# Minibinder design against a Candida glabrata chromosome H protein

The target is a protein, or one domain of it, encoded on chromosome H of Candida glabrata CBS138.

Target sequence: MSSEGASAGEQLLDASRRNNSDLLSSIFETLGHDAEKIAELINTSKDPLGNTALHLCCKYGSWEVLDTILDQEGGIDIDPQNVDGDTPLHVTVRYCDEEPEHGLFIARNLIEVGADPRIKNINNQLPLDLVHGDDKDELIDLLQGAALAADNYDGDEGDEPELIDDDDGEED

Starting binder sequence: MRVRISEDGRYVEIEDDNGRVYYFTMRQVFRRSRNPDLPPELRELFRLGRKLFYLNLLASLLR

Structure prediction before any mutation:
């Protein structure tokens, strides 16, 4: 992979492939922790197949780097499409074949930052259409539920915590 | 305030100074931990909750 001559974008993609949080931190320090510059770098850096850092994190399961990228406040594009038309959510569903529990965790996080499960790739496939194999009920439920929520956008789900008293509740 | 994962791993529990325990699902924790409109102190509690869910996942994968 590239040496110290690599551009910030090339370094970002490398950090995403290898889950290299230290490299990511170094990149952000070089940008002065400027939210707009960081978001622009994340949104515009792509490999030859059109994969952004988000796609690469999902492809390789680079959770620590993904977690940090998703925390950035400069307007990160959550649903970029690579040359196959795959969003990071499509890539995550493919990753679930290899790492079902880890991929499900990543998919849950993407959904909650606004990833749209209704986007089709160039083969006219939704992320849900890429699910295969047994024991994927939770992933299917997640993707179907997110699609229903997106179709009923004005029906935002309740965001208030459930108040469940601990064992003290047995005494009035 | 204290933050811990529930025994069944399905919730993050946040206990306030009065001893009340509030339960948050994974969905609530993930969404709130990145909500810029929340006070930073509260957002950080949910970020800790997100980390706890991930550590719980790692622990389950090692079994």
């Amino acid at each position: 992979m590239s040496s110290e001559g690599a551009s910030a974008g090339e370094q970002l993609l490398d950090a995403s492939r290898r889950n290299n949080s230290d490299l990511l931190s170094s990149i952000f320090e070089t940008l002065g922790h400027d939210a707009e510059k960081i978001a622009e770098l994340i949104n515009t850096s792509k490999d030859p197949l059109g994969n952004t850092a988000l796609h690469l994190c999902c492809k390789y399961g680079s959770w620590e780097v993904l977690d940090t990228i998703l925390d950035q406040e400069g307007g990160i594009d959550i649903d970029p499409q690579n040359v196959d038309g795959d969003t990071p959510l499509h890539v995550t569903v493919r990753y679930c074949d290899e790492e079902p529990e880890h991929g499900l965790f990543i998919a849950r996080n993407l959904i909650e930052v606004g990833a749209d499960p209704r986007i089709k790739n160039i083969n006219n496939q939704l992320p849900l259409d890429l699910v295969h194999g047994d024991d994927k009920d939770e992933l299917i439920d997640l993707l179907q539920g997110a699609a229903l929520a997106a179709d009923n956008y004005d029906g935002d789900e309740g965001d208030e915590p459930e108040l469940i008293d601990d064992d003290d509740g047995e005494e009035d | 305030m204290r933050v811990r994962i529930s025994e069944d791993g399905r919730y993050v529990e946040i206990e306030d100074d009065n001893g009340r325990v509030y339960y948050f699902t994974m969905r609530q924790v993930f969404r709130r931990s990145r909500n810029p409109d929340l006070p930073p102190e509260l957002r950080e509690l949910f970020r800790l909750g997100r980390k706890l869910f991930y550590l719980n996942l790692l622990a389950s994968l090692l079994r």

All structures and outcomes here are computed rather than measured, so real binding may differ.

## Helix 1 and the neighbouring strand

The first mutant combines F24L, F30A, R34Y and F53L. Binder F24 rests on target P161, F30 lies against target F105, R108, N109 and E112, and F53 grazes F105. Binder R34 forms salt bridges with target D67 and D71. The predicted effect is strongly negative, with no reliable binding pose. Losing the F30 ring and the R34 charge together may explain this.

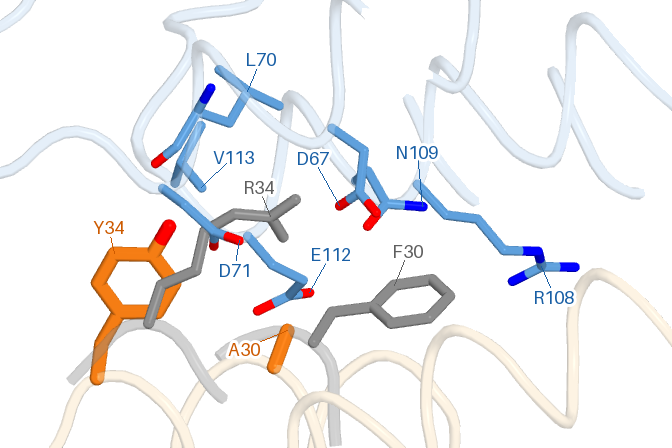
R34Y and F30A overlaid on the earlier pose near target D67, D71 and E112, with old side chains gray, new ones orange and target residues blue. These views use one predicted model apiece and draw its polar contacts as dashes; a bond that most other predictions lack is treated as absent in the text.

Again from the starting design, R34F is tried with Y11L, Y23G and Q28Y. Binder Y23 pairs its backbone with target E162 and touches I164, Q28 brushes target D159–E162, and Y11 has no lasting contact. The mutant ranks far worse and cannot be placed confidently. Phenylalanine cannot form arginine's salt bridges, and glycine may loosen the strand.

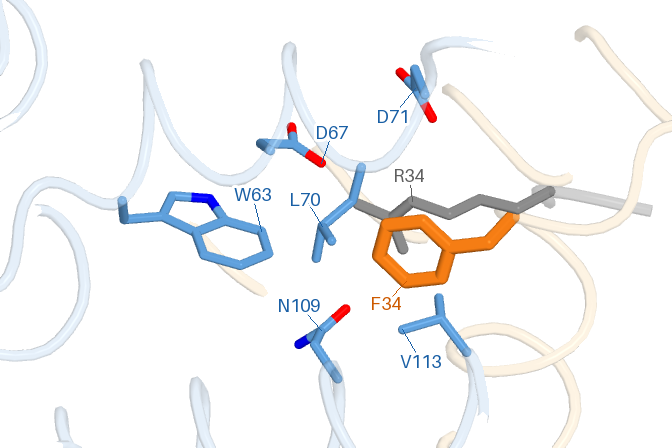
R34F overlaid near target D67, L70, D71 and N109.

Y11F, Y23W, F30M and R34Q revisit these sites, where binder R34 also touches target L70 and hydrogen-bonds to N109. The modelled interface deteriorates sharply, leaving no dependable contacts. Every R34 replacement removes the charge, a plausible shared cause, though none is tested alone.

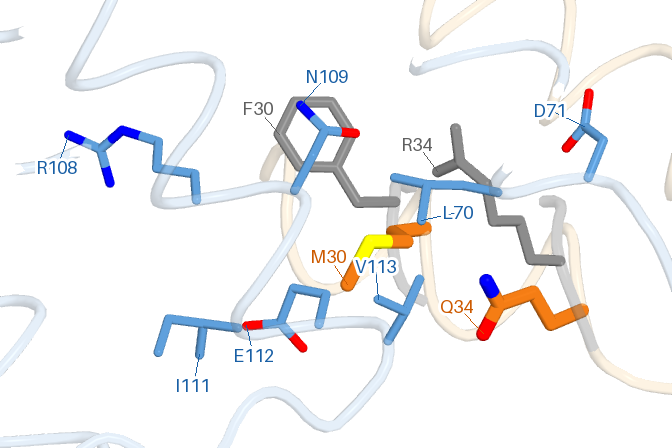
R34Q and F30M overlaid near target D71, N109 and E112.

## Helix 2 and the contacts with the acidic tail

The next mutant carries R20F, Y23N, R32Y and Y54N. Binder R20 and R32 form salt bridges with D165 and D159, respectively, in the target's acidic tail. Binder Y54 sits against target W63, H102 and F105, hydrogen-bonding to H102. The set is predicted to be highly damaging, and its pose is uncertain. Asparagine is probably too small for the aromatic patch, while the tail loses charged partners.

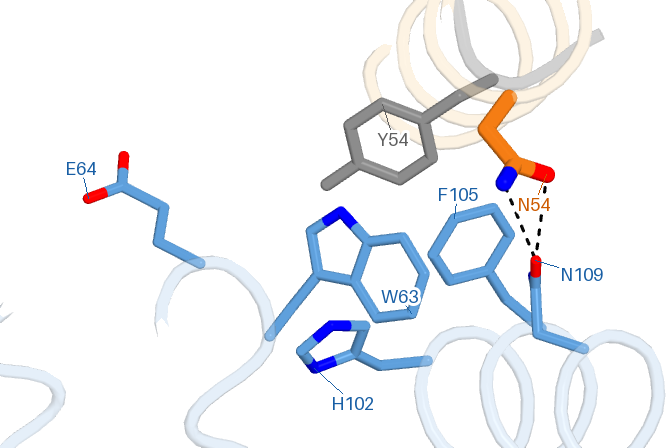
Y54N beside target W63, H102 and F105.

R32Y returns with R47N, R50E and Y54V. Binder R47 pairs with target D71, while R50 pairs with D67 and D71 and leans on target W63. This mutant ranks far below the starting design, without a settled pose. Glutamate probably repels the aspartates, and valine offers neither tyrosine's ring nor its hydroxyl.

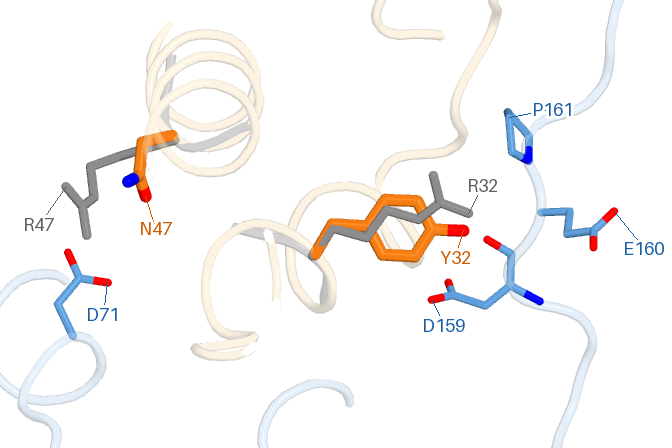
R32Y and R47N overlaid near target D71 and D159.

Among N18Q, Y23R, E41K and E44A, only Y23R alters a steady contact, that with target E162 and I164. The predicted effect is negative. Yet binder R23 keeps both interactions, and binder V21 now packs against I164, so the contacts do not explain the result.

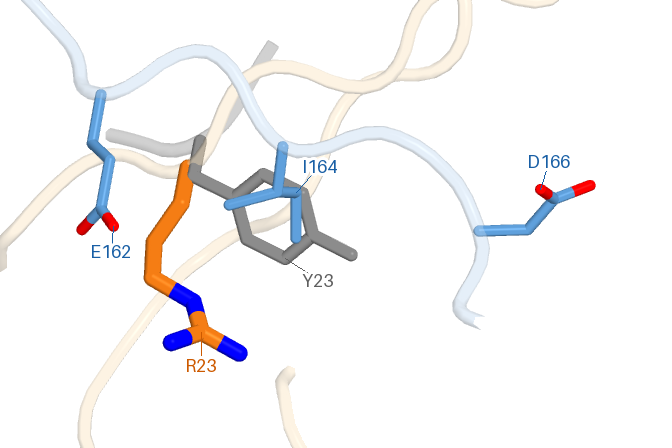
Y23R beside target E162, I164 and D166.

Y22Q, Y54D and S60W change binder residues that respectively touch target L163, cover the aromatic patch and skim target E101. They are predicted to be severely deleterious, and no clear pose emerges. Burying a short, charged aspartate among aromatic rings is a likely cost.

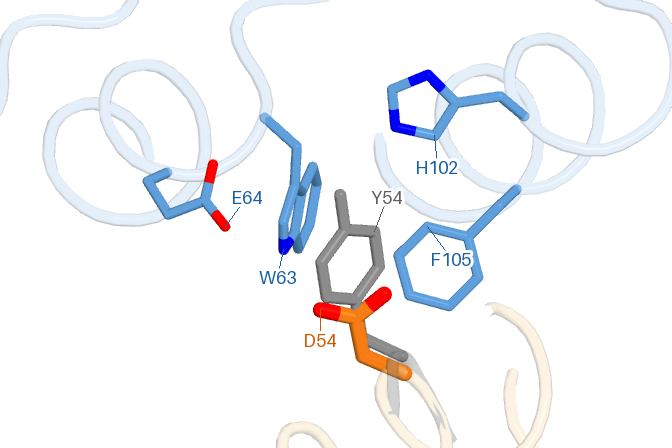
Y54D overlaid near target W63, H102 and F105.

## Around target F105 and D71

Y11N, R20S, Y22E and F30K come next. Binder R20 and Y22 both lie on target L163, and F30 covers the target helix bearing F105. The modelled interface deteriorates greatly, and the binder's placement becomes unreliable. A more negative strand probably suits the acidic tail poorly, and lysine may not replace the hydrophobic packing of F30.

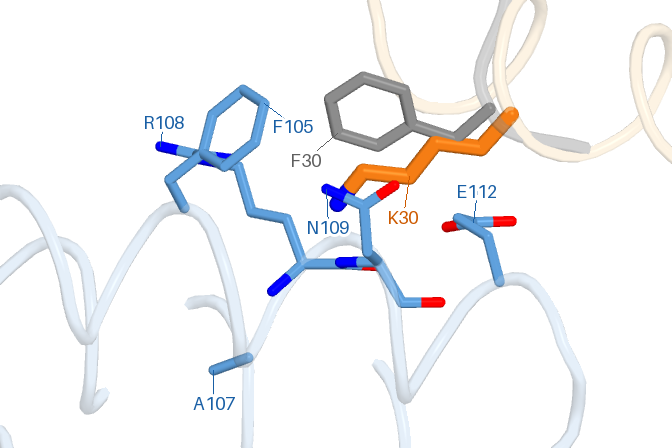
F30K overlaid near target F105, R108 and E112.

Another mutant joins Y11F, R47Q and F53N. Of the original residues, only R47 has a firm partner, target D71, while F53 just reaches target F105. It ranks far worse, with no trustworthy pose. The lost salt bridge may matter, or F53 may support the binder's own fold.

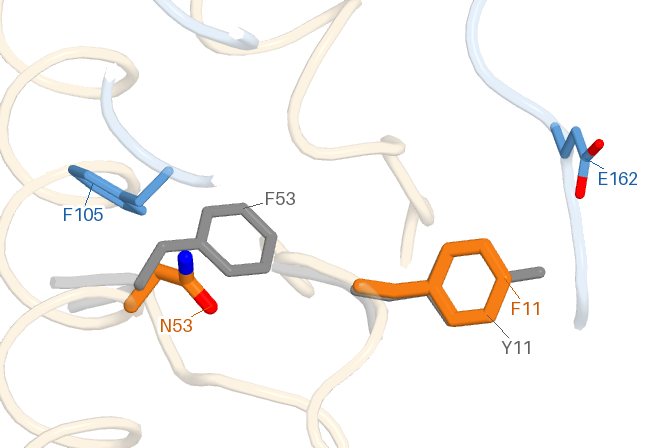
Y11F and F53N overlaid near target F105 and E162.

V21L, R32K, R47Y and R50N replace a valine that brushes the target's tail and the arginines that pair with target D159, D71 and D67. The predicted effect is strongly negative, and the contacts cannot be resolved. Since R32K preserves charge, neutralising binder positions 47 and 50 seems the likelier cause.

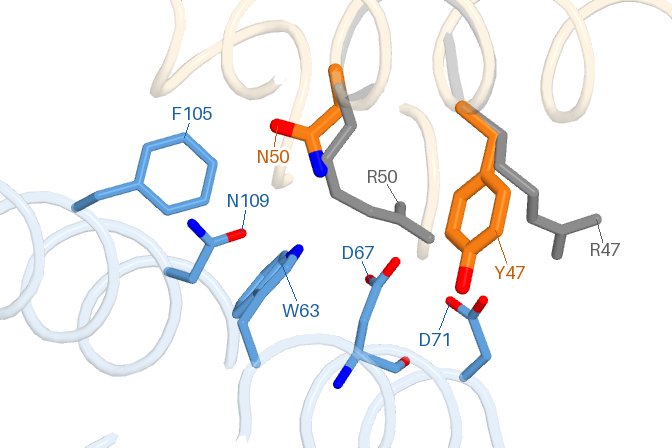
R50N and R47Y overlaid near target W63, D67 and D71.

## Helix 1, its following loop and the sheet

Y23R reappears, now with R27E and P36R. In the starting binder, Y23 lies along the target's tail, R27 forms a salt bridge with target E112, and P36 has no stable partner. The combination is predicted to be beneficial and becomes the best design so far.

Binder E27 pairs with target R108 while still touching E112. Binder R36 lies against target E73 and hydrogen-bonds to its backbone, and R23 retains the tail contacts. The new interactions at 27 and 36 plausibly supply the gain, although no mutation is isolated.

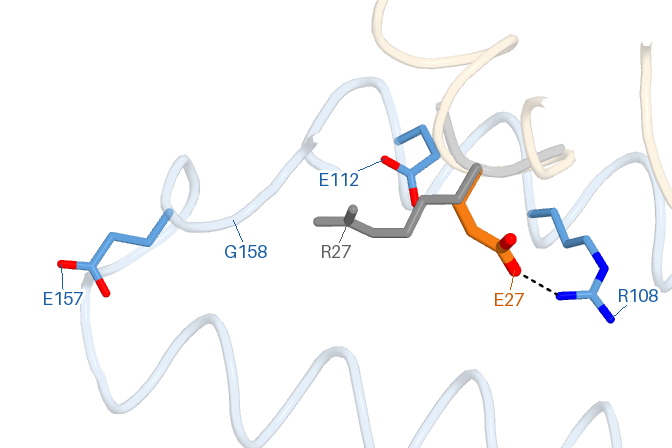
R27E beside target R108 and E112.

E13Y, N18Q, V21T and F30L are added to that design. There, binder E13 and V21 touch target I164, V21 also bonds to its backbone, N18 grazes target D166, and F30 still covers the F105 helix. The modelled interface improves, and all four mutations are carried forward.

Binder Y13 and T21 keep the I164 contacts, and Q18 has no steady partner. Binder L30 holds target R108, N109 and E112, while binder M26 takes over packing on F105. This repacking may help, as may removing a negative charge near the acidic tail.

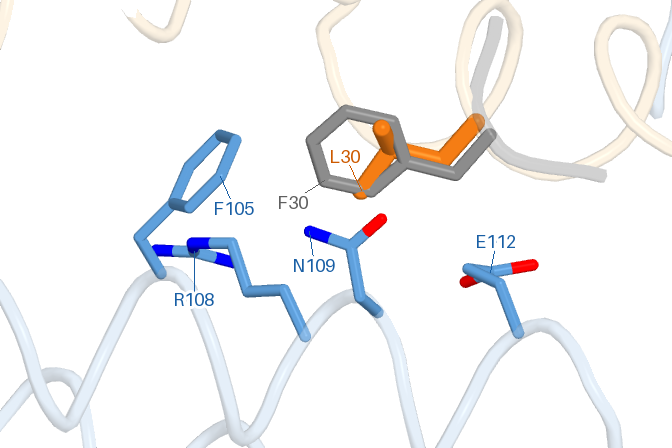
F30L beside target F105, R108, N109 and E112.

M26R, L30A and R36Q alter the binder residues on the F105 helix and the one reaching target E73. The mutant ranks far worse than the best design so far and lacks a credible pose. Alanine probably leaves a gap, and arginine at 26 may be repelled by target R108.

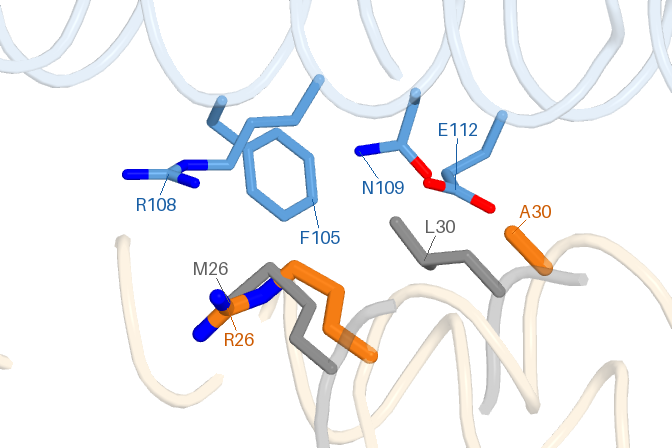
L30A and M26R beside target F105, R108 and E112.

L30P is combined with G19A, R31Q and L61E. Next to L30, binder R31 forms salt bridges with target E112 and D159. Binder L61 touches target E101, and G19 makes no regular contact. The set is predicted to be very damaging, with the pose left undefined. Proline likely disrupts helix 1, while R31Q and L61E may worsen the charge match.

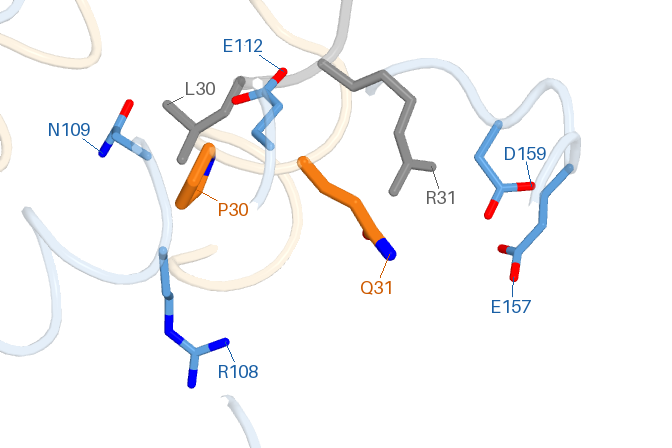
L30P and R31Q beside target R108, E112 and D159.

## Arginines facing the target's acidic surface

R2K, T21K, R31N and R43K follow. Binder T21 pairs with target I164, R31 links target E112 and D159, R43 skims target E73, and R2 has no steady contact. The modelled interface deteriorates markedly, and no pose is convincing. Losing the R31 salt bridges, as in the previous mutant, is a possible cause.

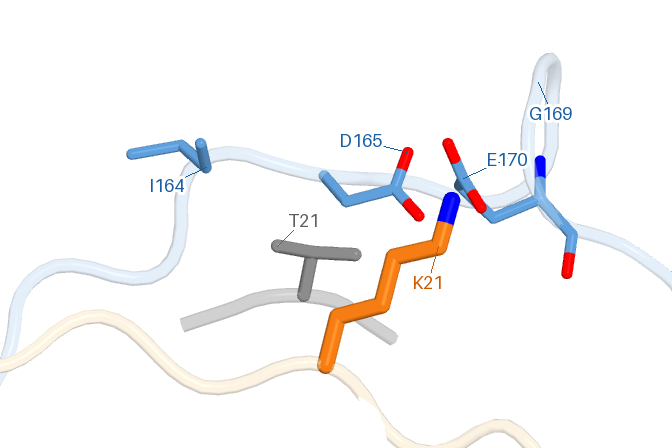
T21K overlaid near target I164 and D165.

R32E, R50E and L61K change binder residues facing target D159, the D67/D71 pair and E101, respectively. They are predicted to be strongly deleterious. Binder E32 loses its hold on the target, and E50 still touches target W63 but sits near the like-charged D67. Binder R47 switches from D71 to D67, and R31 stops packing against E112. Binder K61 gains a salt bridge with target E99 and Q28 settles on D159, apparently too little to offset the charge reversals.

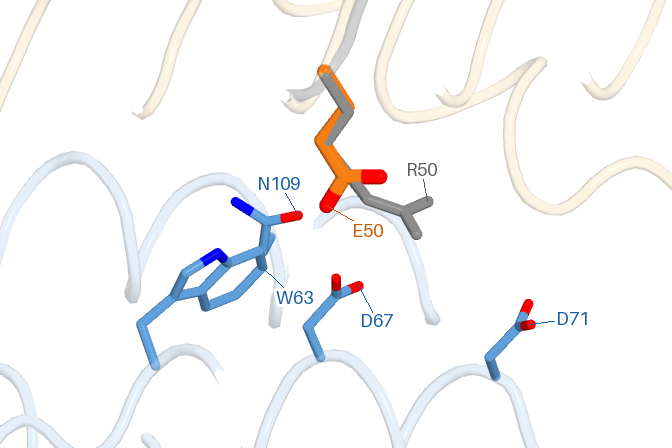
R50E beside target W63, D67 and D71.

## The whole interface

The best design overall carries E13Y, N18Q, V21T, Y23R, R27E, F30L and P36R. It ranks far better than the starting design, and its interface is predicted with confidence.

Final sequence: MRVRISEDGRYVYIEDDQGRTYRFTMEQVLRRSRNRDLPPELRELFRLGRKLFYLNLLASLLR

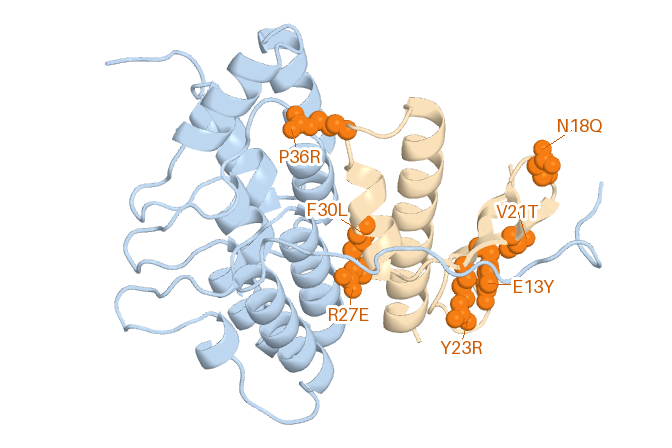
The final complex, with the target pale blue, the binder pale orange and side chains that differ from the start as orange spheres.

The predictions favor a positively charged binder face around a hydrophobic centre. Binder arginines at 34, 47 and 50 meet the target's D67/D71 pair, those at 31 and 32 meet D159, and one at 36 reaches E73. Position 27, near target R108, accepts glutamate.

In the centre, the favored arrangement has binder Y54 against target W63, H102 and F105, supported by nonpolar M26, L30 and L57. Binder positions 21 and 23 pair their backbones with target I164 and E162, while aromatic residues at 13, 22 and 24 pack against that tail.

Because the mutations come in groups, individual roles remain inferences. The predictions argue against neutralising or reversing the arginines facing target D67, D71 and D159. They also disfavor small side chains at 54, alanine, lysine or proline at 30, and glycine at 23 in the pairing strand.